User: The target is a STAS/SEC14 domain-containing protein: MDYQLTLVEKPGYLHAIATGSNSRETVALYLMQGLKECEARGCRRVLIESRLEGPRLPPWDTFEIASWHARLDQGIFDAIAYVDAKAPADMLDFVENVTSSRGLPLRVFPSAAAAEQWLASTLDEANAPPAMTGQNA

The starting nanobody, numbered sequentially along its chain, is: EVQLVESGGGLVQAGGSLRLFCAASGFTVRNYHVAWLRQAPGKRREWVALILLNGRTYYADSVKDRFTISRDNAKNTVSLQMNSLKPEDTAIYFCARESPGEGFLWGQGTQVTVSS

Predicted complex (target, then binder):
């Protein structure tokens, strides 16, 4: 395996940190592993942090992976924060627009600190009155 | 039947313009992400432009400021305006519809040839 996924349980969310080599294969694998780990733990709030080394994926590969997960992750999460400090801002914006236009509750951030602030700010929304049955987007 | 059909390809001199059309049938184009890709002989298929269902557009660096993707919901088409064409733009151009979890629906392609 050319990657490792480290999981840190935090108050109110799971922090998943990917290390190793950045490639189409490793990105697809770590994202799938992260989804399975969140499902197994019943965790609906996640911070996904890529610390993978190497060039970021071409836009089409990025689109395919983001589009695939926009379907697979439906109904599983209340909030997804995605961090990749090595990614250009326009790539992060692209990922967010691809996923969120399909209703995935995903925001992108240039740093883990910014992502954690956003996750903390959405906890009051997660405790909102139960007027909306079955919707999290 | 669900399908995409490309048209508008042809032979054009360098510096010229072409407009490609991608006609969708069996589904509403506005509800999907739609892309243009191209494949030159002996090369891998490469992405050219993308329009998201929310209307945002993205372009490969090699075509930025020369190509424009747009959507006509009334005609159920996506188009690609190609200006300042170069010989390296010579390729078969395909449109593709995103099908989350099922891969992509592809058209058969339209040939664009740019002569020097």
């Amino acid at each position: 395996m050319d990657y490792q996924l480290t999981l840190v349980e935090k108050p109110g969310y799971l922090h998943a940190i990917a290390t190793g080599s950045n490639s189409r294969e490793t990105v697809a694998l770590y994202l799938m592993q992260g989804l399975k780990e969140c499902e197994a733990r019943g965790c609906r709030r996640v911070l996904i942090e890529s610390r993978l080394e190497g060039p970021r994926l071409p836009p089409w590969d990025t689109f395919e992976i983001a589009s695939w997960h926009a379907r697979l992750d439906q109904g599983i999460f209340d909030a997804i924060a995605y961090v990749d400090a090595k990614a250009p801002a326009d790539m992060l914006d692209f990922v967010e627009n691809v996923t969120s236009s399909r209703g995935l509750p995903l925001r992108v951030f240039p740093s883990a600190a910014a992502a954690e602030q956003w996750l903390a700010s959405t906890l009051d929304e997660a405790n909102a009155p139960p007027a909306m049955t079955g919707q999290n987007a | 039947e669900v399908q995409l059909v490309e048209s508008g390809g042809g032979l054009v001199q360098a510096g010229g313009s072409l407009r490609l059309f991608c006609a969708a049938s069996g589904f509403t184009v506005r509800n999907y992400h739609v892309a243009w890709l191209r494949q030159a002989p002996g090369k891998r298929r490469e992405w050219v432009a993308l329009i998201l269902l929310n209307g945002r557009t993205y372009y490969a660096d090699s075509v930025k400021d020369r190509f424009t993707i747009s959507r006509d919901n009334a005609k159920n088409t996506v188009s690609l305006q190609m200006n300042s064409l170069k010989p390296e733009d010579t390729a078969i151009y395909f449109c593709a519809r995103e099908s989350p979890g099922e891969g992509f629906l592809w058209g058969q392609g339209t040939q664009v040839t740019v002569s020097s």

Every structure and shift in binding here is a prediction, not a measurement.

After H33W+L50V, how well does this nanobody bind?

Advisor: Far less well, the prediction says. At the start, the binder's H33 in CDR1 and L50 in CDR2 rest against the target's F63, with L50 also reaching its F94. The mutant has no reliable placement, so neither change can be singled out. The starting design remains the current lead.

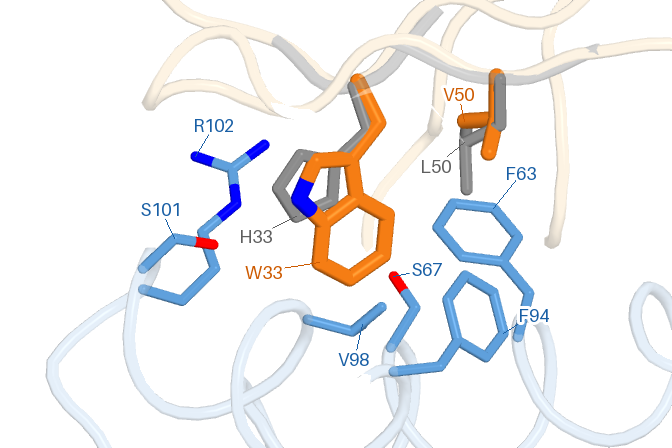
H33W+L50V overlaid on the earlier pose, with old side chains gray, new ones orange and target residues, including F63 and F94, blue. Here and below, any dashes link polar atoms that lie close in one sampled model; some don't hold up in repeat predictions, and the text doesn't count them.

User: Does R56K+F104W make it a weaker binder?

Advisor: Yes, it is predicted to be weaker. In CDR2, lysine still touches the target's N97 but lacks arginine's hydrogen bond to it. In CDR3, tryptophan keeps contact with the target's W60 and F63 but loses E64. Either loss could matter.

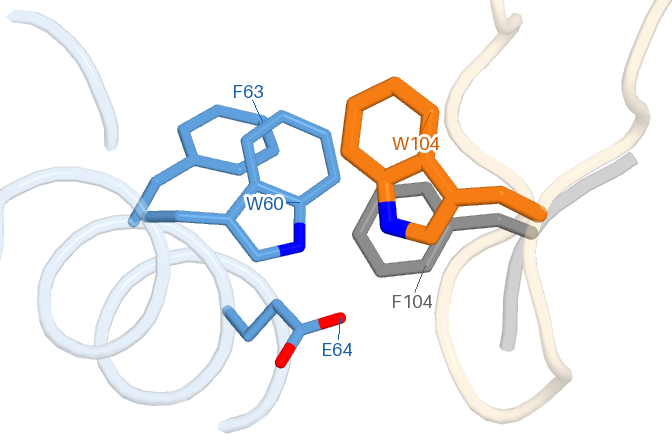
F104W beside the target's W60, F63 and E64.

User: I'm curious whether L50E+L53I holds the target more firmly than the current lead does.

Advisor: No, a much looser hold is expected. The binder's L53 normally lies against the target's S101 and R102, but the mutant's contacts are uncertain. Placing a charged glutamate by the target's F63 and F94 rings is plausibly costly.

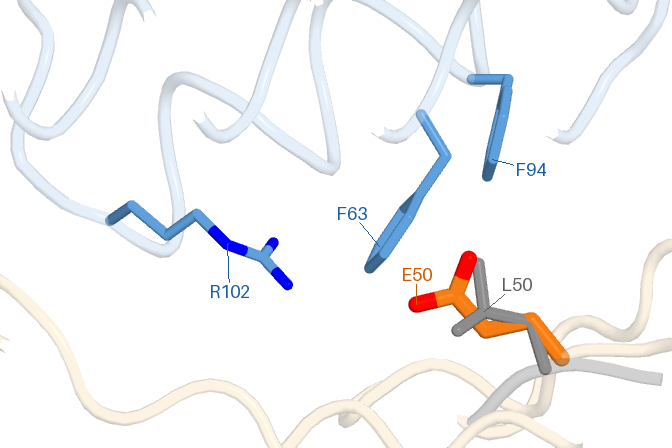
L50E with the target's F63, F94 and R102.

User: Does Y58E+G101A improve binding?

Advisor: No, predicted binding is far worse. Y58 in CDR2 leans on the target's F94 and hydrogen-bonds to its N97. Glutamate loses that bond and may be repelled by the target's nearby D90, although the binder's R56 gains a salt bridge there. In CDR3, G101 only grazes the target, and alanine makes no lasting contact.

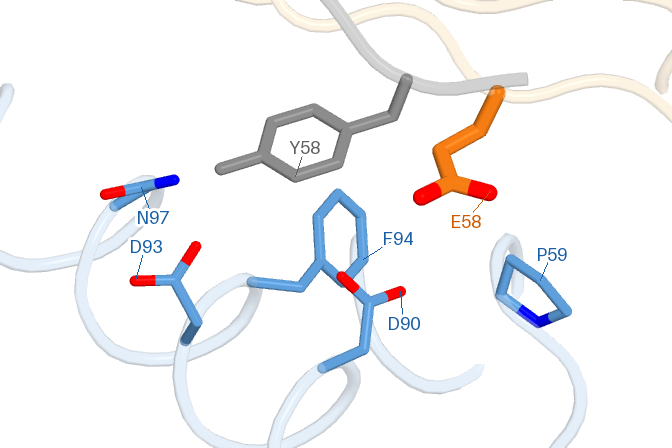
Y58E among the target's D90, F94 and N97.

User: How well does it bind after L53F+P100I?

Advisor: Less well, according to the prediction. Phenylalanine keeps leucine's contact with the target's S101 but loses R102. Isoleucine only brushes the target's R71, where the CDR3 proline sits snugly.

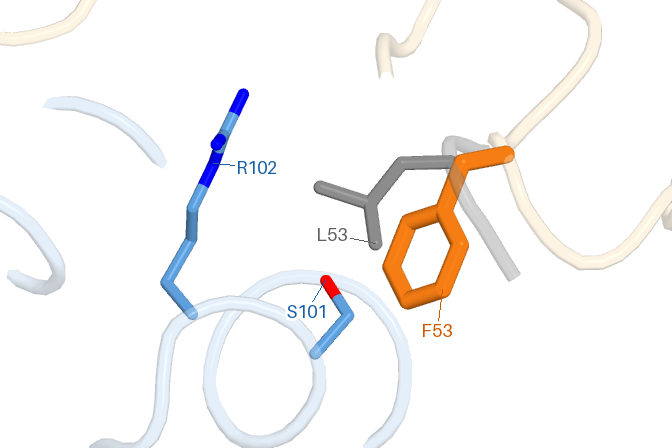
L53F beside the target's S101 and R102.

User: Does Y58I+G101W weaken binding?

Advisor: Yes, the computed drop is large. Isoleucine touches the target's P59 and F94 but cannot supply tyrosine's hydrogen bond to N97, while tryptophan merely skims its R71 and Q74. The binder's L53 also loses the target's R102.

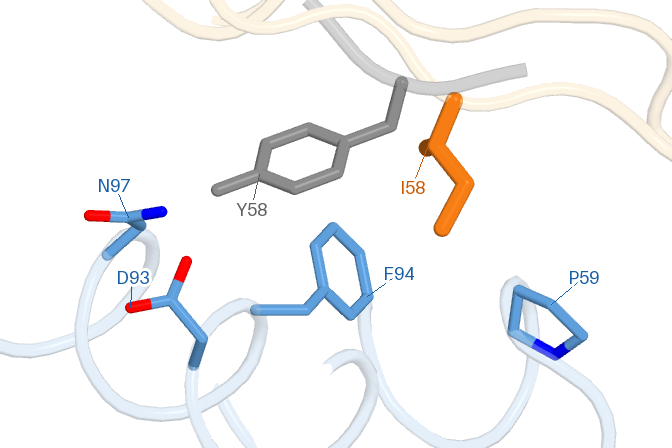
Y58I with the target's P59, F94 and N97.

User: Is the target held more firmly with L52F+Y58R?

Advisor: No, far less firmly, as modelled. In the current lead, the binder's L52 sits against the target's N97 and V98. No dependable pose emerges for the mutant, so crowding by phenylalanine and the loss of tyrosine's contacts are only possible explanations.

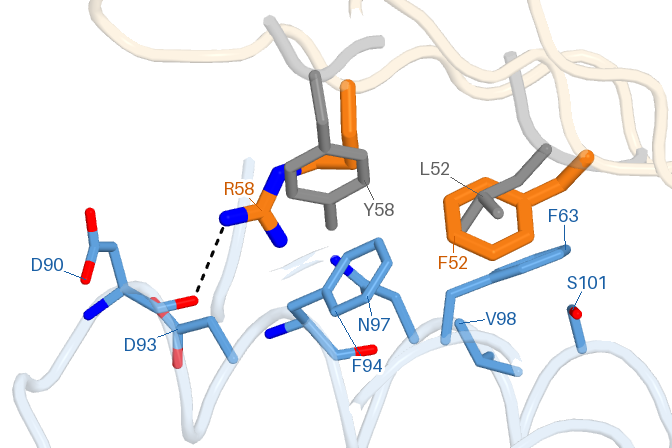
L52F+Y58R near the target's F94, N97 and V98.

User: Does Y58L+P100D improve binding?

Advisor: No, it is expected to be much worse. Leucine lacks the hydroxyl that bonds to the target's N97, and aspartate replaces the proline against its R71. The mutant's position is too uncertain to say more.

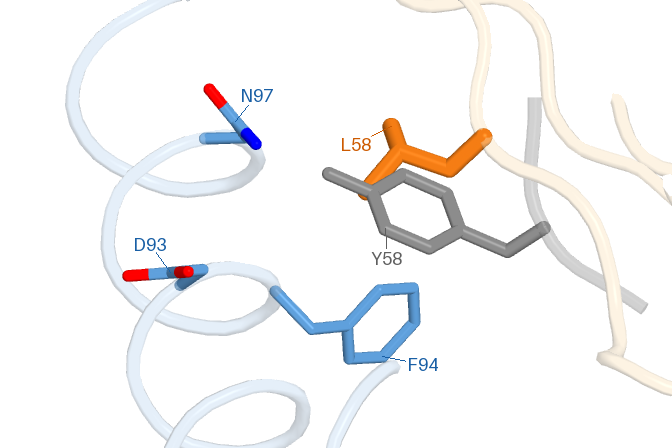
Y58L beside the target's D93, F94 and N97.

User: After P100G+F104I, how well does it bind?

Advisor: Better than before, by prediction, so this becomes the current lead. Isoleucine keeps the target's W60 and E64 while giving up F63, and glycine hardly reaches its R71. The binder's H33 gains a hydrogen bond to the backbone of the target's V98. Perhaps a less bulky CDR3 lets the nanobody settle differently.

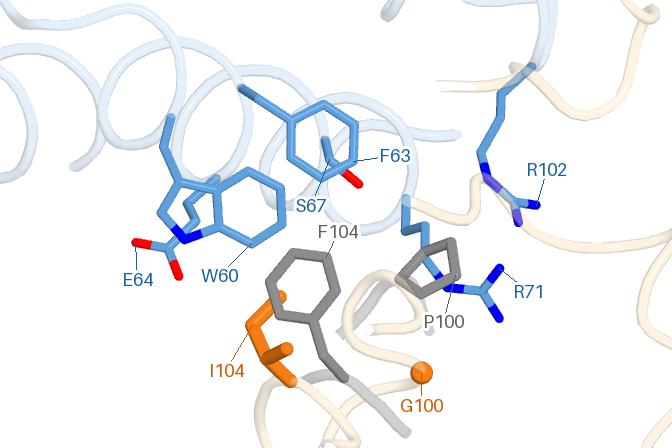
P100G+F104I with the target's W60, F63, E64 and R71.

User: Does Y32H+L50W make it a weaker binder?

Advisor: Yes, far weaker in the prediction. Binder position 32, in CDR1, stays peripheral. Tryptophan adds the target's W60 to leucine's contacts, but the binder's framework W47 loses that same residue. The large ring may disrupt existing packing, despite new hydrogen bonds elsewhere.

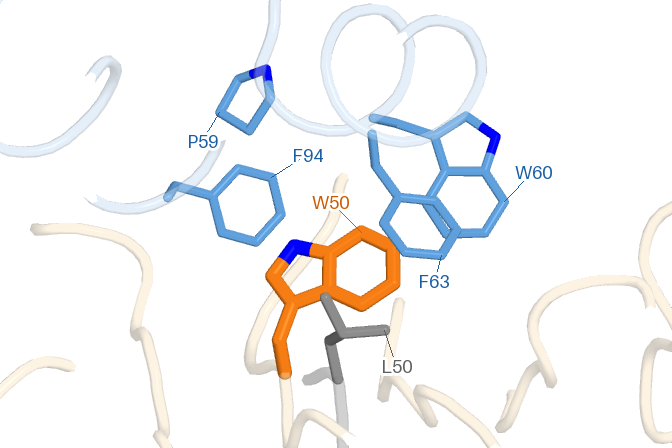
L50W among the target's W60, F63 and F94.

User: I wonder whether S99P+G100S leaves the target more firmly bound.

Advisor: Yes, firmer binding is predicted, and both changes carry forward. The binder's S99 scarcely meets the target, whereas proline nestles against its helical E64, S67 and W68. Serine at 100 restores close contact with the target's R71. These changes may also stiffen CDR3.

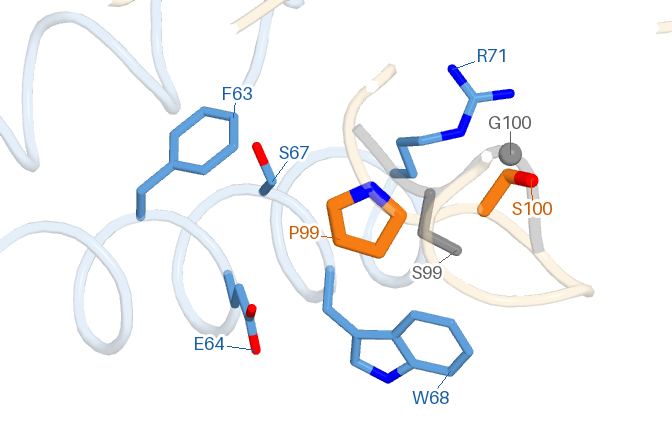
S99P+G100S beside the target's E64, S67, W68 and R71.

User: Does Y32S+P99H improve binding?

Advisor: No, computed binding is worse. Histidine gives up proline's packing and, like the new serine, only grazes the target's R102. The binder's H33 and E98 also lose their hydrogen bonds to the target's V98 and S67, respectively, which may add to the cost.

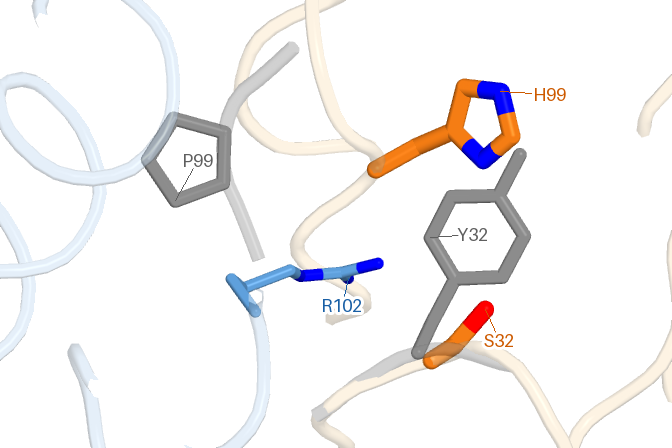
Y32S+P99H near the target's R102, with the old binder overlaid on the new pose.

User: How well does it bind after H33F+G101L?

Advisor: Much less well, as modelled. Phenylalanine touches more of the target but cannot make histidine's hydrogen bond to its V98 backbone. Leucine settles on the target's W68, while the binder's P99 loses that contact and its I104 loses the target's W60. Added bulk seems to displace useful interactions.

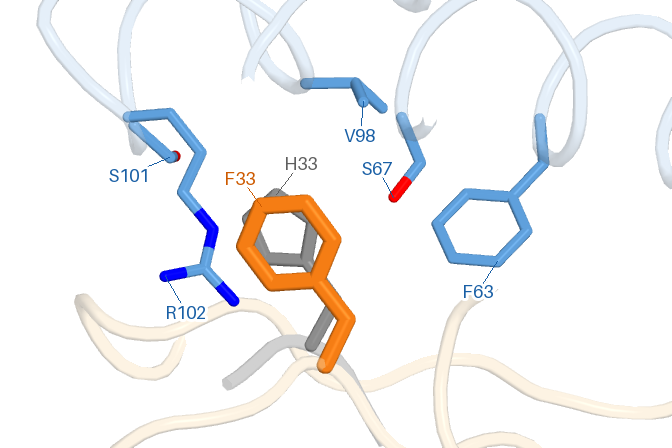
H33F among the target's F63, S67, V98, S101 and R102.

User: Does S100Y+I104M weaken binding?

Advisor: Yes, weaker binding is expected. Tyrosine reaches the target's R102 as well as R71, and methionine retains its W60 and E64. The binder's P99 loses the target's W68, but the contacts offer no clear explanation.

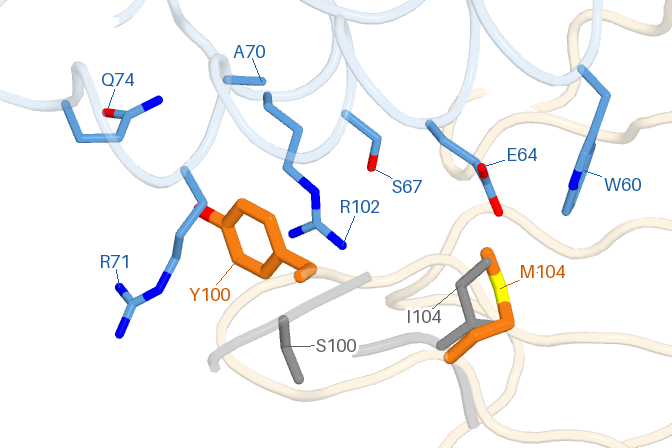
S100Y+I104M with the target's W60, E64, R71 and R102.

User: Would P99S+I104F grip the target more firmly than the current lead?

Advisor: No, the predicted grip is far weaker. Both changes restore starting residues. Phenylalanine regains the target's F63, but the binder's E98 loses it, and serine forfeits proline's fit against the target's E64, S67 and W68.

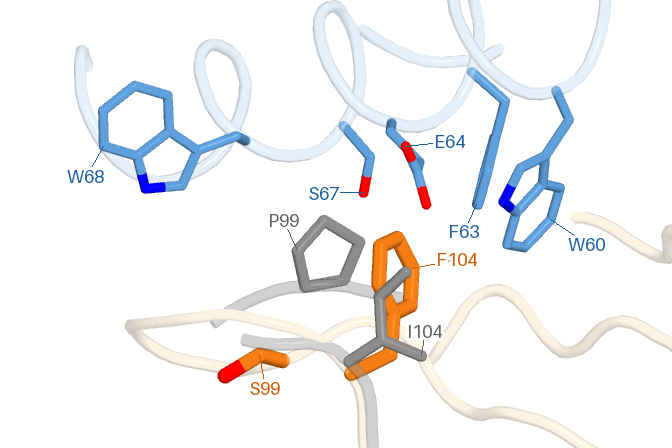
P99S+I104F beside the target's F63, E64, S67 and W68.

User: Does H33Y+E98T improve binding?

Advisor: No, modelled binding is far worse, with no trustworthy pose. The binder's E98 forms a salt bridge with the target's R102 and a hydrogen bond to its S67. Threonine removes that charge, and tyrosine may be too large for histidine's place by the target's F63.

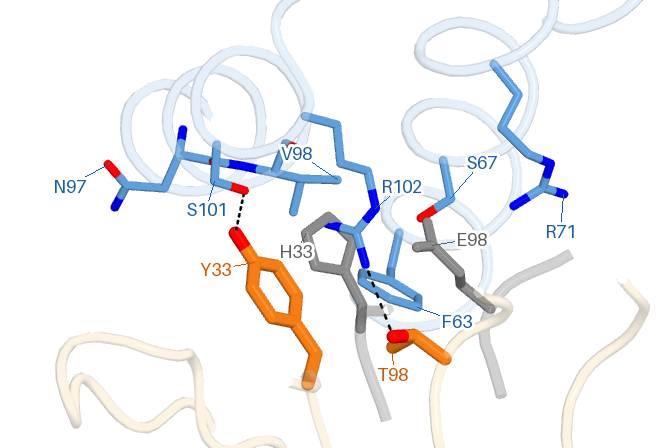
H33Y+E98T near the target's F63, S67, V98 and R102.

User: After Y32N+L53R, how well does it bind?

Advisor: Less well, the prediction indicates. Asparagine gains a hydrogen bond to the target's R71, and arginine to its S101 backbone. However, replacing neutral leucine puts a positive charge beside the target's R102, and repulsion may outweigh those gains.

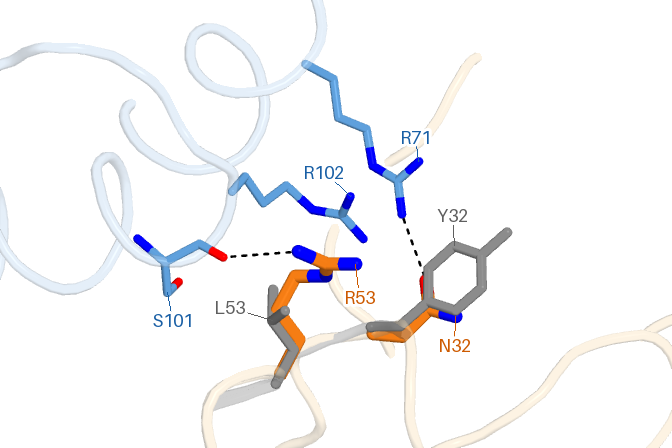
Y32N+L53R with the target's R71, S101 and R102.

User: Does L50T+G101A make it a weaker binder?

Advisor: No, it is predicted to be stronger and becomes the current lead. Threonine keeps leucine's contacts with the target's F63 and F94, while alanine, like glycine, only skims its W68. The binder's H33 now presses on the target's V98, and its Y58 hydrogen-bonds to the target's D93, though its P99 loses the target's W68. The smaller threonine may let its neighbours draw closer.

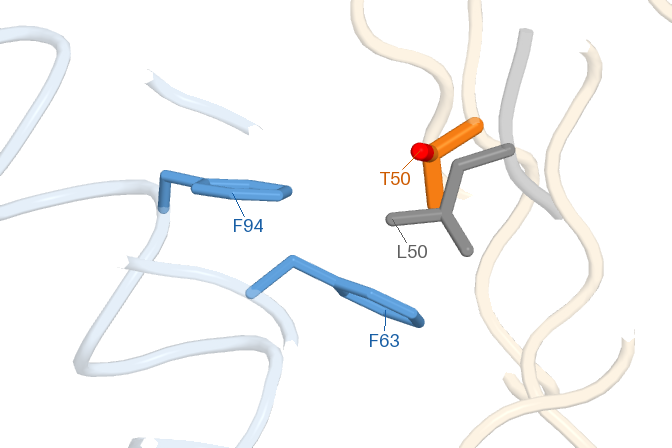
L50T beside the target's F63 and F94.

User: Which design is best overall?

Advisor: The one carrying L50T+S99P+P100S+G101A+F104I, which has a confidently modelled interface and far better predicted binding than the start: EVQLVESGGGLVQAGGSLRLFCAASGFTVRNYHVAWLRQAPGKRREWVATILLNGRTYYADSVKDRFTISRDNAKNTVSLQMNSLKPEDTAIYFCAREPSAEGILWGQGTQVTVSS

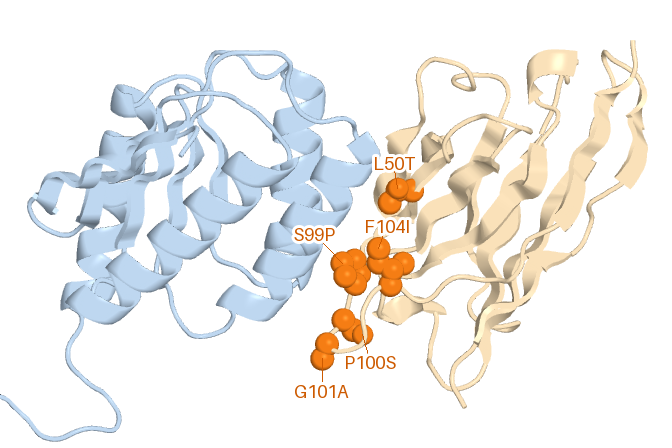
The final complex, with the target pale blue, the binder pale orange and side chains that differ from the start as orange spheres.

User: What does this target want from a binder?

Advisor: The predictions favor close packing on its helices, supported by well-placed polar groups. Every mutant pairs two changes, so preferences at single positions are inferences.

The target's W60 is covered by the binder's hydrophobic A35, L37, W47, I104 and W106. Against the target's F63 and F94, compact threonine suits binder position 50. The binder's L52 and L53 provide uncharged contact along the target's N97, V98, S101 and R102.

The favored polar anchors are histidine at 33 for the target's V98 backbone, tyrosine at 58 for its D93 and N97, and glutamate at 98 for its R102. In CDR3, the predictions favor proline at 99, small residues at 100 and 101, and isoleucine at 104.

They disfavor larger rings at binder position 33, glutamate or tryptophan at 50, a positive charge at 53, replacing the tyrosine at 58, and aromatics at 104. Extra contact is no guarantee of better predicted binding, especially when it displaces a hydrogen bond or a neighbour's packing.